# Side-chain replacements in a minibinder against QueH

The surface covered by this 69-residue minibinder was a mostly helical patch, edged by loops, on the epoxyqueuosine reductase QueH from a Clostridiales bacterium. The work was entirely computational, so all structures and binding outcomes were predicted by a model rather than measured.

Target sequence: MKKKLLLHSCCAPCTSGVLWQLNDYDITLLFYNPNIDTLQEYNKRLDALKDYISKVNLENNTNISIVAIPYTHDEFSTKIKGMEDEKEGGNRCKICFSLRLDYAGKYAKDNGFDIFATTLTVSPHKNFEIINTIGLSVGKKYDIEYLESNFKKNNGYLLSIQNSKKYGIYRQNYCGCNPNL

Starting binder: QQQRRRFRREEAVAFFARLTRLAERRGNTKGARAARKLRRKAARSRDGEDDDDFFFDYVINYVSKYMPQ

Modelled complex:
């Protein structure tokens, strides 16, 4: 019987680069991205993920499900107060990773998952060592296994581009956080 | 109810030892020194103290101050 894995999904393109590396798991996706600064962008990314997963399930006769957390941005805005002018990749992004990974680890523990992971390490623009350090500490915090990963080294980023073209996946050009809007 | 796992001394020591080795591999001397200090602090901690809450805060603070983008 396969381990139950909760995979935090930042977006559909990143998920498409990772999903095929996780065939040994019974996968549930978690969409929790309070960093996204408009409901429109939140819905666009969630709809793209739903559309992609629907196609995957049909093509592969699978039943991968998505847990979509209701949109909230206030939590993130409060925690990044004073950092609005920081460049992408600064301390604001570290807080962003922390919020999302903490939620994922807690959700996984509270809902009977064996292990959790994140698609955040797919992007070549994100420091996977920071993400994995935070994820490992969250795993210790909630007593649940974190799947340490560098999915970009396993062609995850290239696969995300190829699958985006193949499936017509919306590919955003920013992380979703623009506090100057 | 969320039940926070008590973070064991051995696990905290091993975690900060890992951060020390990572910092050393990257030539991050300030980060290595900070991680060694946290490892020593963890080794001296008593069982049953509030280490679960403080451990995560120490890690997030370390990431913020010492891990480059």
């Amino acid at each position: 019987m396969k381990k139950k894995l909760l995979l935090h999904s930042c977006c559909a393109p990143c998920t498409s680069g990772v999903l095929w590396q996780l065939n040994d798991y019974d996968i549930t996706l978690l969409f929790y991205n309070p960093n996204i600064d408009t409901l429109q962008e939140y819905n666009k990314r969630l709809d793209a993920l739903k559309d992609y997963i629907s196609k995957v399930n049909l093509e592969n006769n699978t039943n991968i499900s998505i847990v979509a957390i209701p949109y909230t941005h206030d939590e993130f805005s409060t925690k990044i107060k004073g950092m609005e002018d920081e460049k992408e990749g600064g301390n604001r992004c570290k807080i962003c990773f922390s919020l999302r990974l903490d939620y994922a680890g807690k959700y996984a523990k509270d809902n009977g998952f064996d292990i959790f992971a994140t698609t955040l390490t797919v992007s070549p623009h994100k420091n996977f060592e920071i993400i994995n350090t935070i994820g490992l500490s969250v795993g210790k915090k909630y007593d649940i296994e974190y799947l340490e990963s560098n999915f970009k080294k396993n062609n995850g980023y290239l696969l995300s581009i190829q699958n985006s073209k193949k499936y017509g996946i919306y590919r955003q050009n920013y992380c979703g956080c623009n506090p100057n809007l | 109810q969320q039940q926070r796992r008590r973070f064991r001394r051995e696990e905290a020591v091993a975690f900060f030892a890992r951060l020390t080795r990572l910092a050393e591999r990257r030539g991050n001397t300030k980060g290595a020194r900070a991680a060694r200090k946290l490892r020593r602090k963890a080794a001296r901690s008593r069982d049953g103290e509030d280490d679960d809450d403080f451990f995560f805060d120490y890690v997030i603070n370390y990431v913020s101050k010492y891990m480059p983008q």

From the binder's first helix, Phe15 lay on target Thr133, Leu136 and Ser137, while Arg18 and Arg26 formed salt bridges with target Glu148 and Glu129, respectively. The binder's third helix ran from target Lys141 toward Lys94, ending in a short loop. Each design below was made from the best design so far and compared with it.

## L19I and F55R

The first design, L19I with F55R, was strongly disfavored by the calculation. Binder Ile19 still touched target Thr133, as the leucine had. In the third helix, however, Phe55 had rested on target Ser137, and Arg55 found no stable partner. Binder Ser64 also lost its hydrogen bonds to target Asn91 and Lys94. A positive charge may be unwelcome near target Lys140, although the isoleucine could have contributed too.

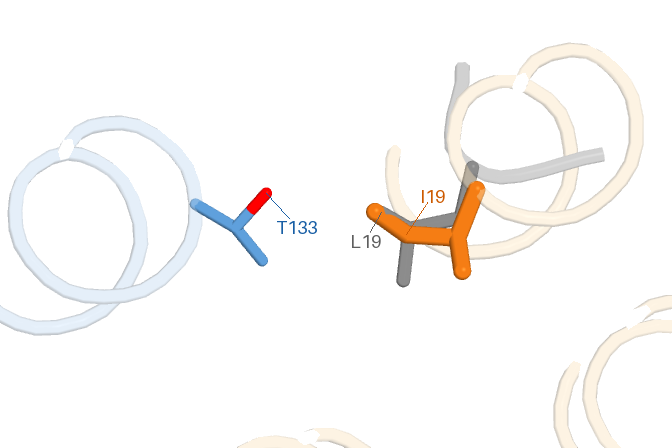
L19I beside target Thr133, with the old side chain in gray, the new one in orange and target residues in blue. In every panel, a dashed line is a polar contact in that particular model; the text follows the consensus of the predictions, so the two can differ.

## F15I and F55M

Combining F15I with F55M gave a large predicted loss. Binder Ile15 reached only Ser137 of the target stretch the phenylalanine had covered, and Met55 made no lasting contact. Binder Arg18 gained a hydrogen bond to target Thr133, but Val63 and Met67 came away from that threonine. Removing both broad rings probably left this target helix poorly covered.

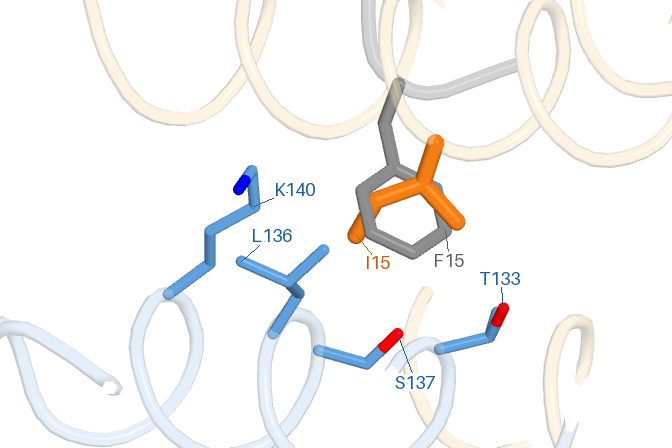
F15I with target Thr133, Leu136, Ser137 and Lys140.

## M67L

On its own, M67L was heavily disfavored by the calculation. Met67, in the binder's terminal loop, had lain against target Glu129, Ile130 and Thr133, with a backbone hydrogen bond to Lys94. The leucine variant could not be placed reliably on the target. Both residues are hydrophobic, so methionine's longer, unbranched and flexible shape seemed to matter.

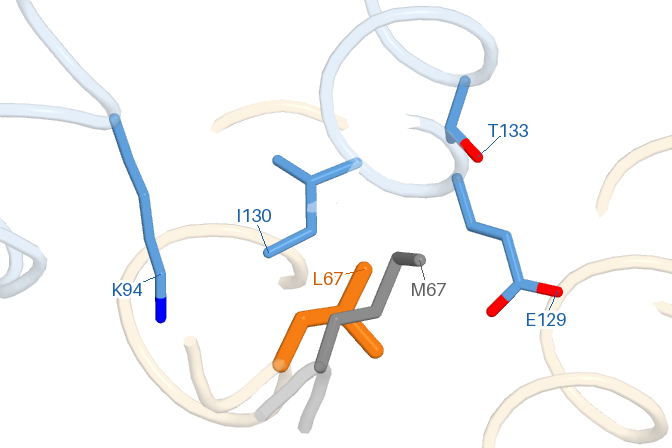
M67L among target Lys94, Glu129, Ile130 and Thr133.

## D52A and Q69N

The pair D52A and Q69N brought a predicted gain and became the best design so far. Asp52, in the binder's third helix, had no steady partner, whereas Ala52 packed against target Lys141. At the binder's tip, Asn69 kept the glutamine's contact with target Gly89 and added a hydrogen bond to its backbone. A methyl group can sit against lysine's hydrocarbon stem, and a shorter amide may be easier to hold in place, but their contributions were not separated.

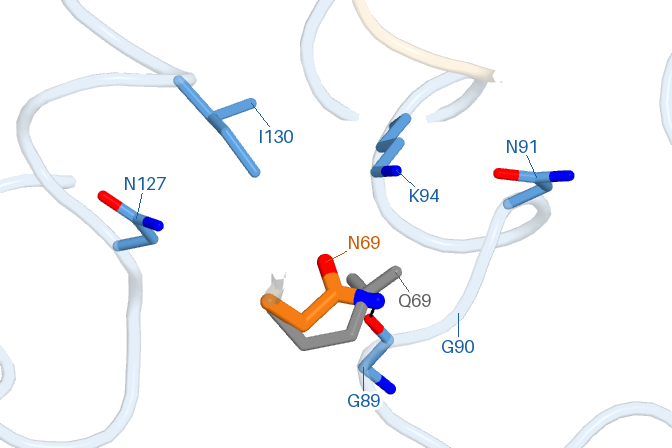
Q69N near target Gly89, Gly90, Asn91, Lys94, Asn127 and Ile130.

## R18E and V63I

R18E with V63I resulted in a predicted loss. Binder Glu18 gave up the arginine's packing on target Leu136 and its salt bridge to Glu148, whose negative charge it now shared. Ile63, in the third helix, kept the valine's contacts with target Lys94 and Ile130 and also reached Thr133 and Ile134. Meanwhile, binder Ile60 left Ile134 and Ser64 lost its backbone hydrogen bond to Lys94. Charge reversal and crowding were both plausible causes.

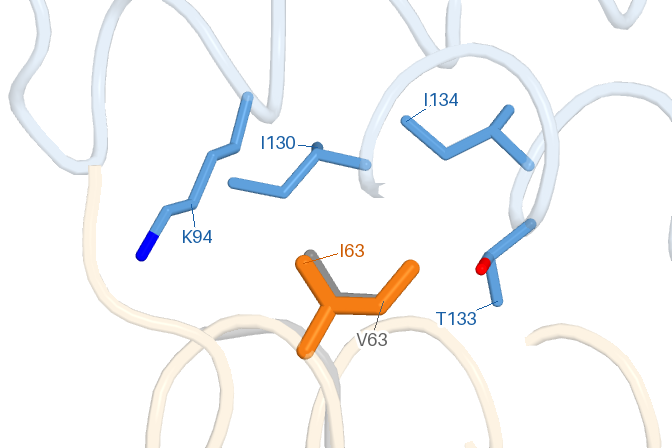
V63I with target Lys94, Ile130, Thr133 and Ile134.

## M67A

The single replacement M67A produced a large predicted loss. As with leucine, no dependable bound arrangement emerged. Alanine retains a backbone able to hydrogen-bond, so the likely problem was the missing side chain across target Glu129, Ile130 and Thr133.

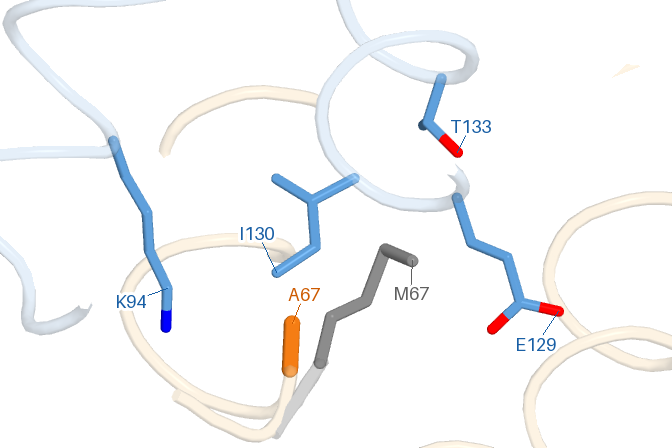
M67A with target Lys94, Glu129, Ile130 and Thr133.

## D53K and V63Q

The design with D53K and V63Q was strongly disfavored by the calculation. The complex was too uncertain for new contacts to be read. Binder Asp53 had formed a salt bridge with target Lys141, which a lysine would be expected to repel. Gln63 brought a longer, polar group to where valine had packed on target Lys94 and Ile130. Either could have been damaging.

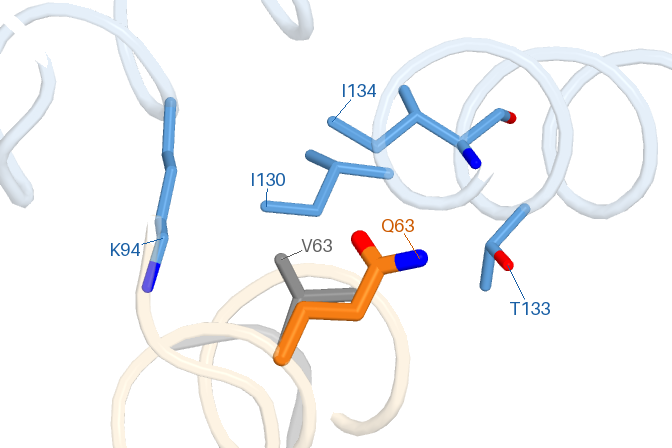
V63Q overlaid on the earlier design's pose, with target Lys94, Ile130, Thr133 and Ile134.

## F55L

With F55L alone, the predicted result was essentially unchanged, and the replacement was not kept. Binder Phe55 touched target Ser137 and Lys140 in the best design so far, and leucine held on to just the lysine. The ring therefore appeared dispensable when a compact hydrophobic group still met Lys140.

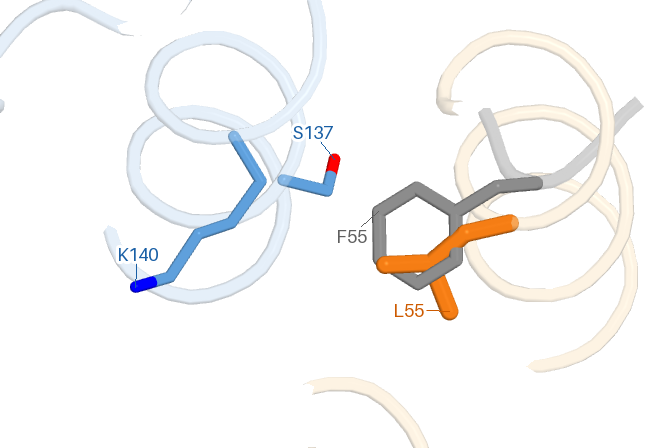
F55L beside target Ser137 and Lys140.

## F15H and R18Q

Together, F15H and R18Q were disfavored by the calculation. Binder His15 stayed on target Leu136 and Ser137 but lost Thr133. Gln18 kept neither the arginine's Leu136 contact nor its Glu148 salt bridge. A smaller, more polar ring and a shorter, neutral side chain probably covered this patch less well.

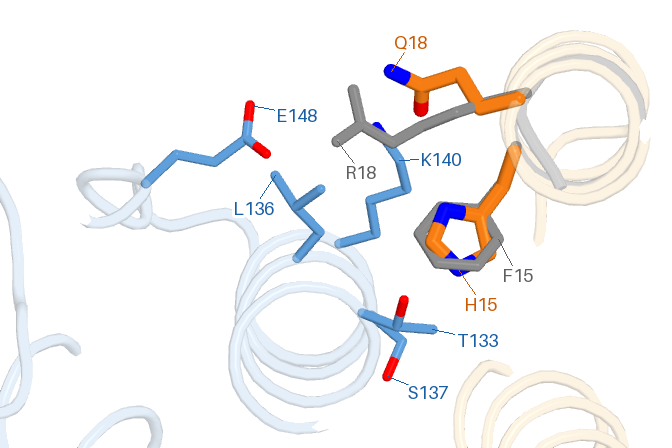
F15H and R18Q with target Thr133, Leu136, Ser137, Lys140 and Glu148.

## L22W and V63W

Introducing L22W and V63W led to a large predicted loss. Binder Leu22 had only grazed target Glu129 and Thr133, while Val63 sat against Lys94 and Ile130. With both tryptophans, the binder had no credible placement. Excess bulk was a reasonable explanation, though it could not be pinned on one position.

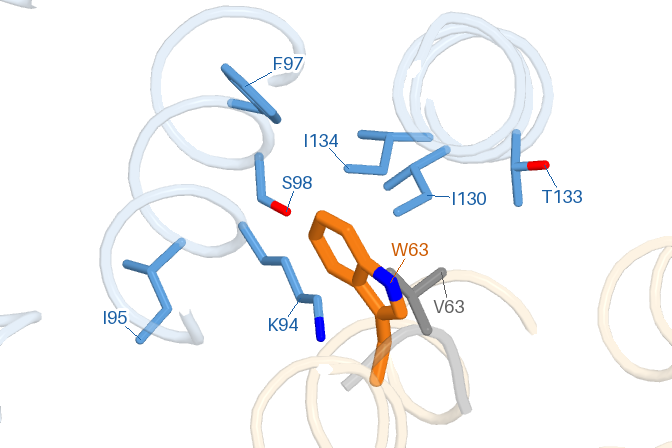
V63W with target Lys94, Ile95, Phe97, Ser98, Ile130, Thr133 and Ile134.

## V63L

By itself, V63L was strongly disfavored by the calculation. Binder Leu63 still packed on target Lys94, but traded Ile130 for Thr133 and Ile134. The backbone hydrogen bonds from binder positions 63 and 64 to Lys94 disappeared, and Met67 slipped off target Glu129 and Thr133. A new salt bridge from binder Arg25 to Glu129 did not compensate. This suggested a tight site, where a side chain larger than valine disturbed its neighbors.

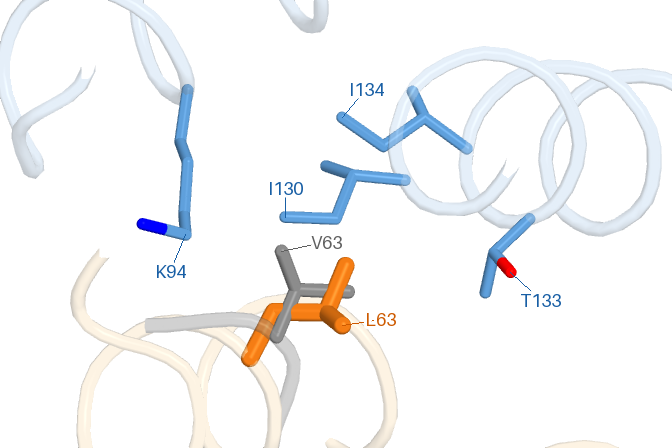
V63L among target Lys94, Ile130, Thr133 and Ile134.

## F15H and F55L

Pairing F15H with F55L gave a predicted loss. Binder His15 touched only target Leu136, Leu55 touched only Lys140, and Ser64 lost its backbone hydrogen bond to Lys94. Because F55L alone had been neutral, histidine was the likelier cause, although the two may have compounded each other by both leaving target Ser137.

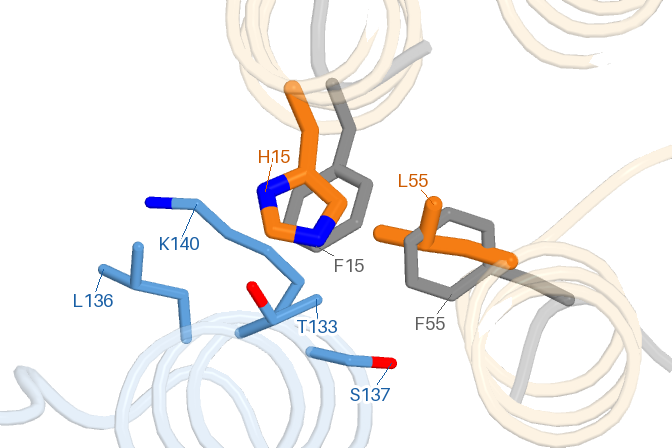
F15H and F55L with target Thr133, Leu136, Ser137 and Lys140.

## R26F and A52W

R26F with A52W left the prediction about level, and neither was retained. Binder Phe26 gave up the salt bridge to target Glu129 and made no steady contact instead. Trp52 spread over target Lys141 and Lys140, while binder Phe55 left Lys140. These effects may have cancelled, or each may have mattered little.

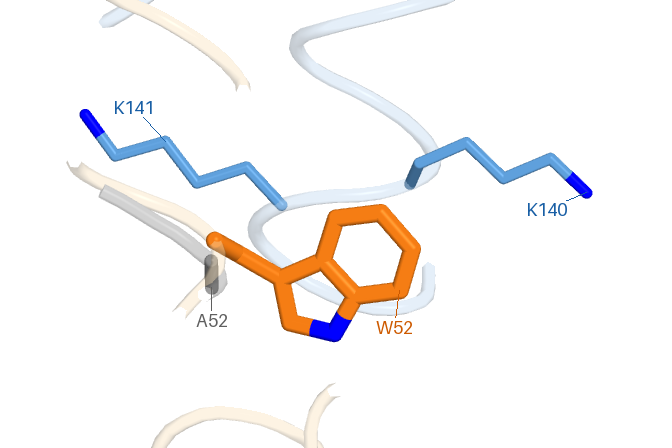
A52W beside target Lys140 and Lys141.

## F7M and D50V

The combination of F7M and D50V was favored by the calculation and became the best design so far. Phe7, in the binder's first strand, had touched target Lys140 at the start but no longer did so consistently. Met7 packed against that lysine, perhaps helped by its flexibility. Position 50, in the second strand, had no stable target contact with either side chain, and binder Ser64 lost its backbone hydrogen bond to Lys94. The contacts explained the gain only partly, and an indirect role for Val50 remained possible.

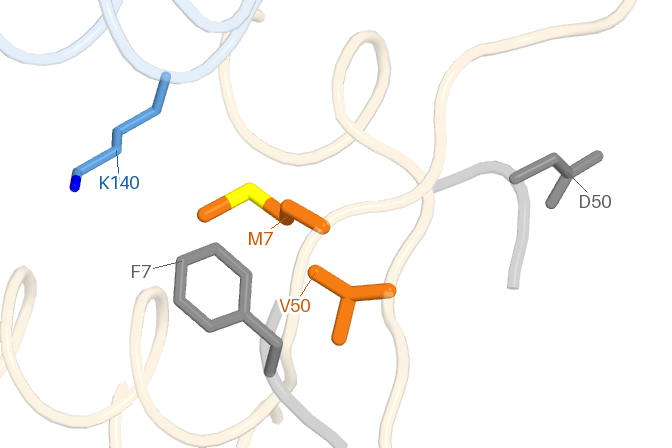
F7M and D50V, with the old binder overlaid on the new pose and target Lys140 drawn.

## A52N and S64M

For A52N with S64M, neither a clear gain nor a clear loss was predicted, so both were set aside. Binder Asn52 stayed against target Lys141 and added a hydrogen bond to its backbone. Ser64, at the end of the third helix, had only brushed target Asn91 and Lys94, whereas Met64 packed on both and on Ile95. The contacts did not explain why the outcome stayed level.

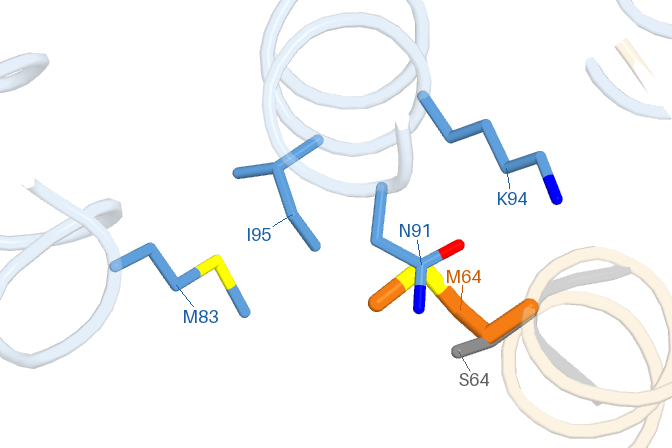
S64M with target Met83, Asn91, Lys94 and Ile95.

## S64L

The lone replacement S64L gave a predicted gain and was kept. Binder Leu64 packed on target Asn91, Lys94 and Ile95, a surface the serine had hardly reached. Methionine had met the same residues, so leucine may have fitted better or lost less flexibility on binding. Alternatively, A52N may have masked a benefit from methionine.

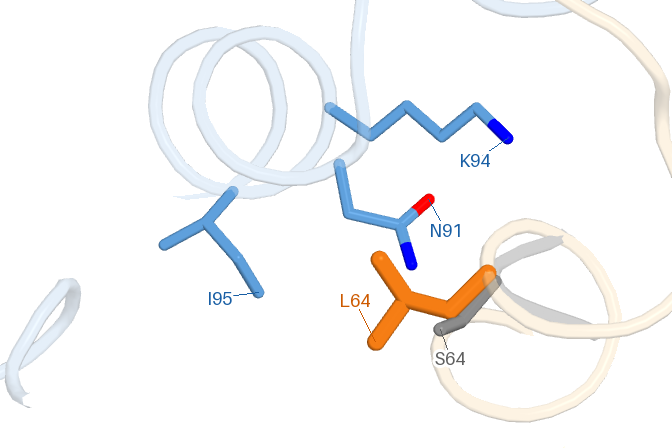
S64L against target Asn91, Lys94 and Ile95.

## The resulting binder and the target's preferences

The best design overall carried F7M, D50V, D52A, S64L and Q69N. It showed a large predicted gain over the start, with a confidently modelled interface.

Final binder: QQQRRRMRREEAVAFFARLTRLAERRGNTKGARAARKLRRKAARSRDGEVDADFFFDYVINYVLKYMPN

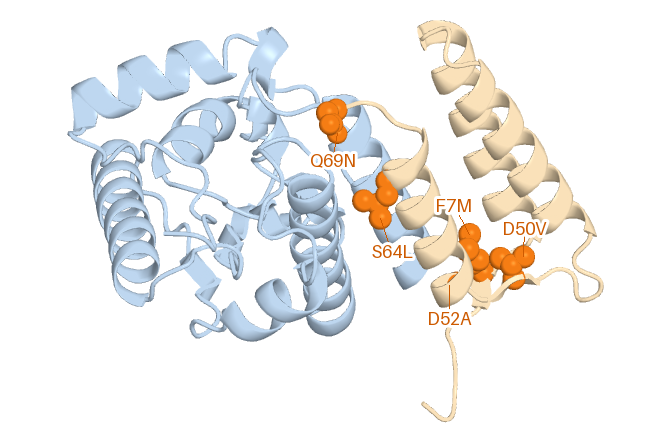
The whole final complex, with the target in pale blue, the binder in pale orange and side chains that differ from the start as orange spheres.

The predictions favored a closely fitted hydrophobic cluster around target Lys94, Ile95, Ile130 and Ile134. This meant a small valine at binder position 63, leucine at 64 and an unbranched methionine at 67, with backbone hydrogen bonds from 63 and 67 to Lys94. Over target Thr133, Leu136 and Ser137, they favored keeping the broad nonpolar ring of binder Phe15, with Arg18 reaching target Glu148. Binder Phe56, Val59 and Ile60 also lined the interface but were never varied.

The edge at target Lys140 and Lys141 appeared more forgiving. Binder position 55 accepted phenylalanine or leucine, and 52 took alanine, asparagine or tryptophan in the combinations tried. Met7, Val50, Ala52 and Asn69 were supported only in pairs.

The calculations argued most directly against enlarging Val63 or exchanging Met67 for leucine or alanine. Paired designs also cautioned against shrinking Phe15, removing the positive charge of Arg18, or placing positive side chains beside target Lys140 and Lys141.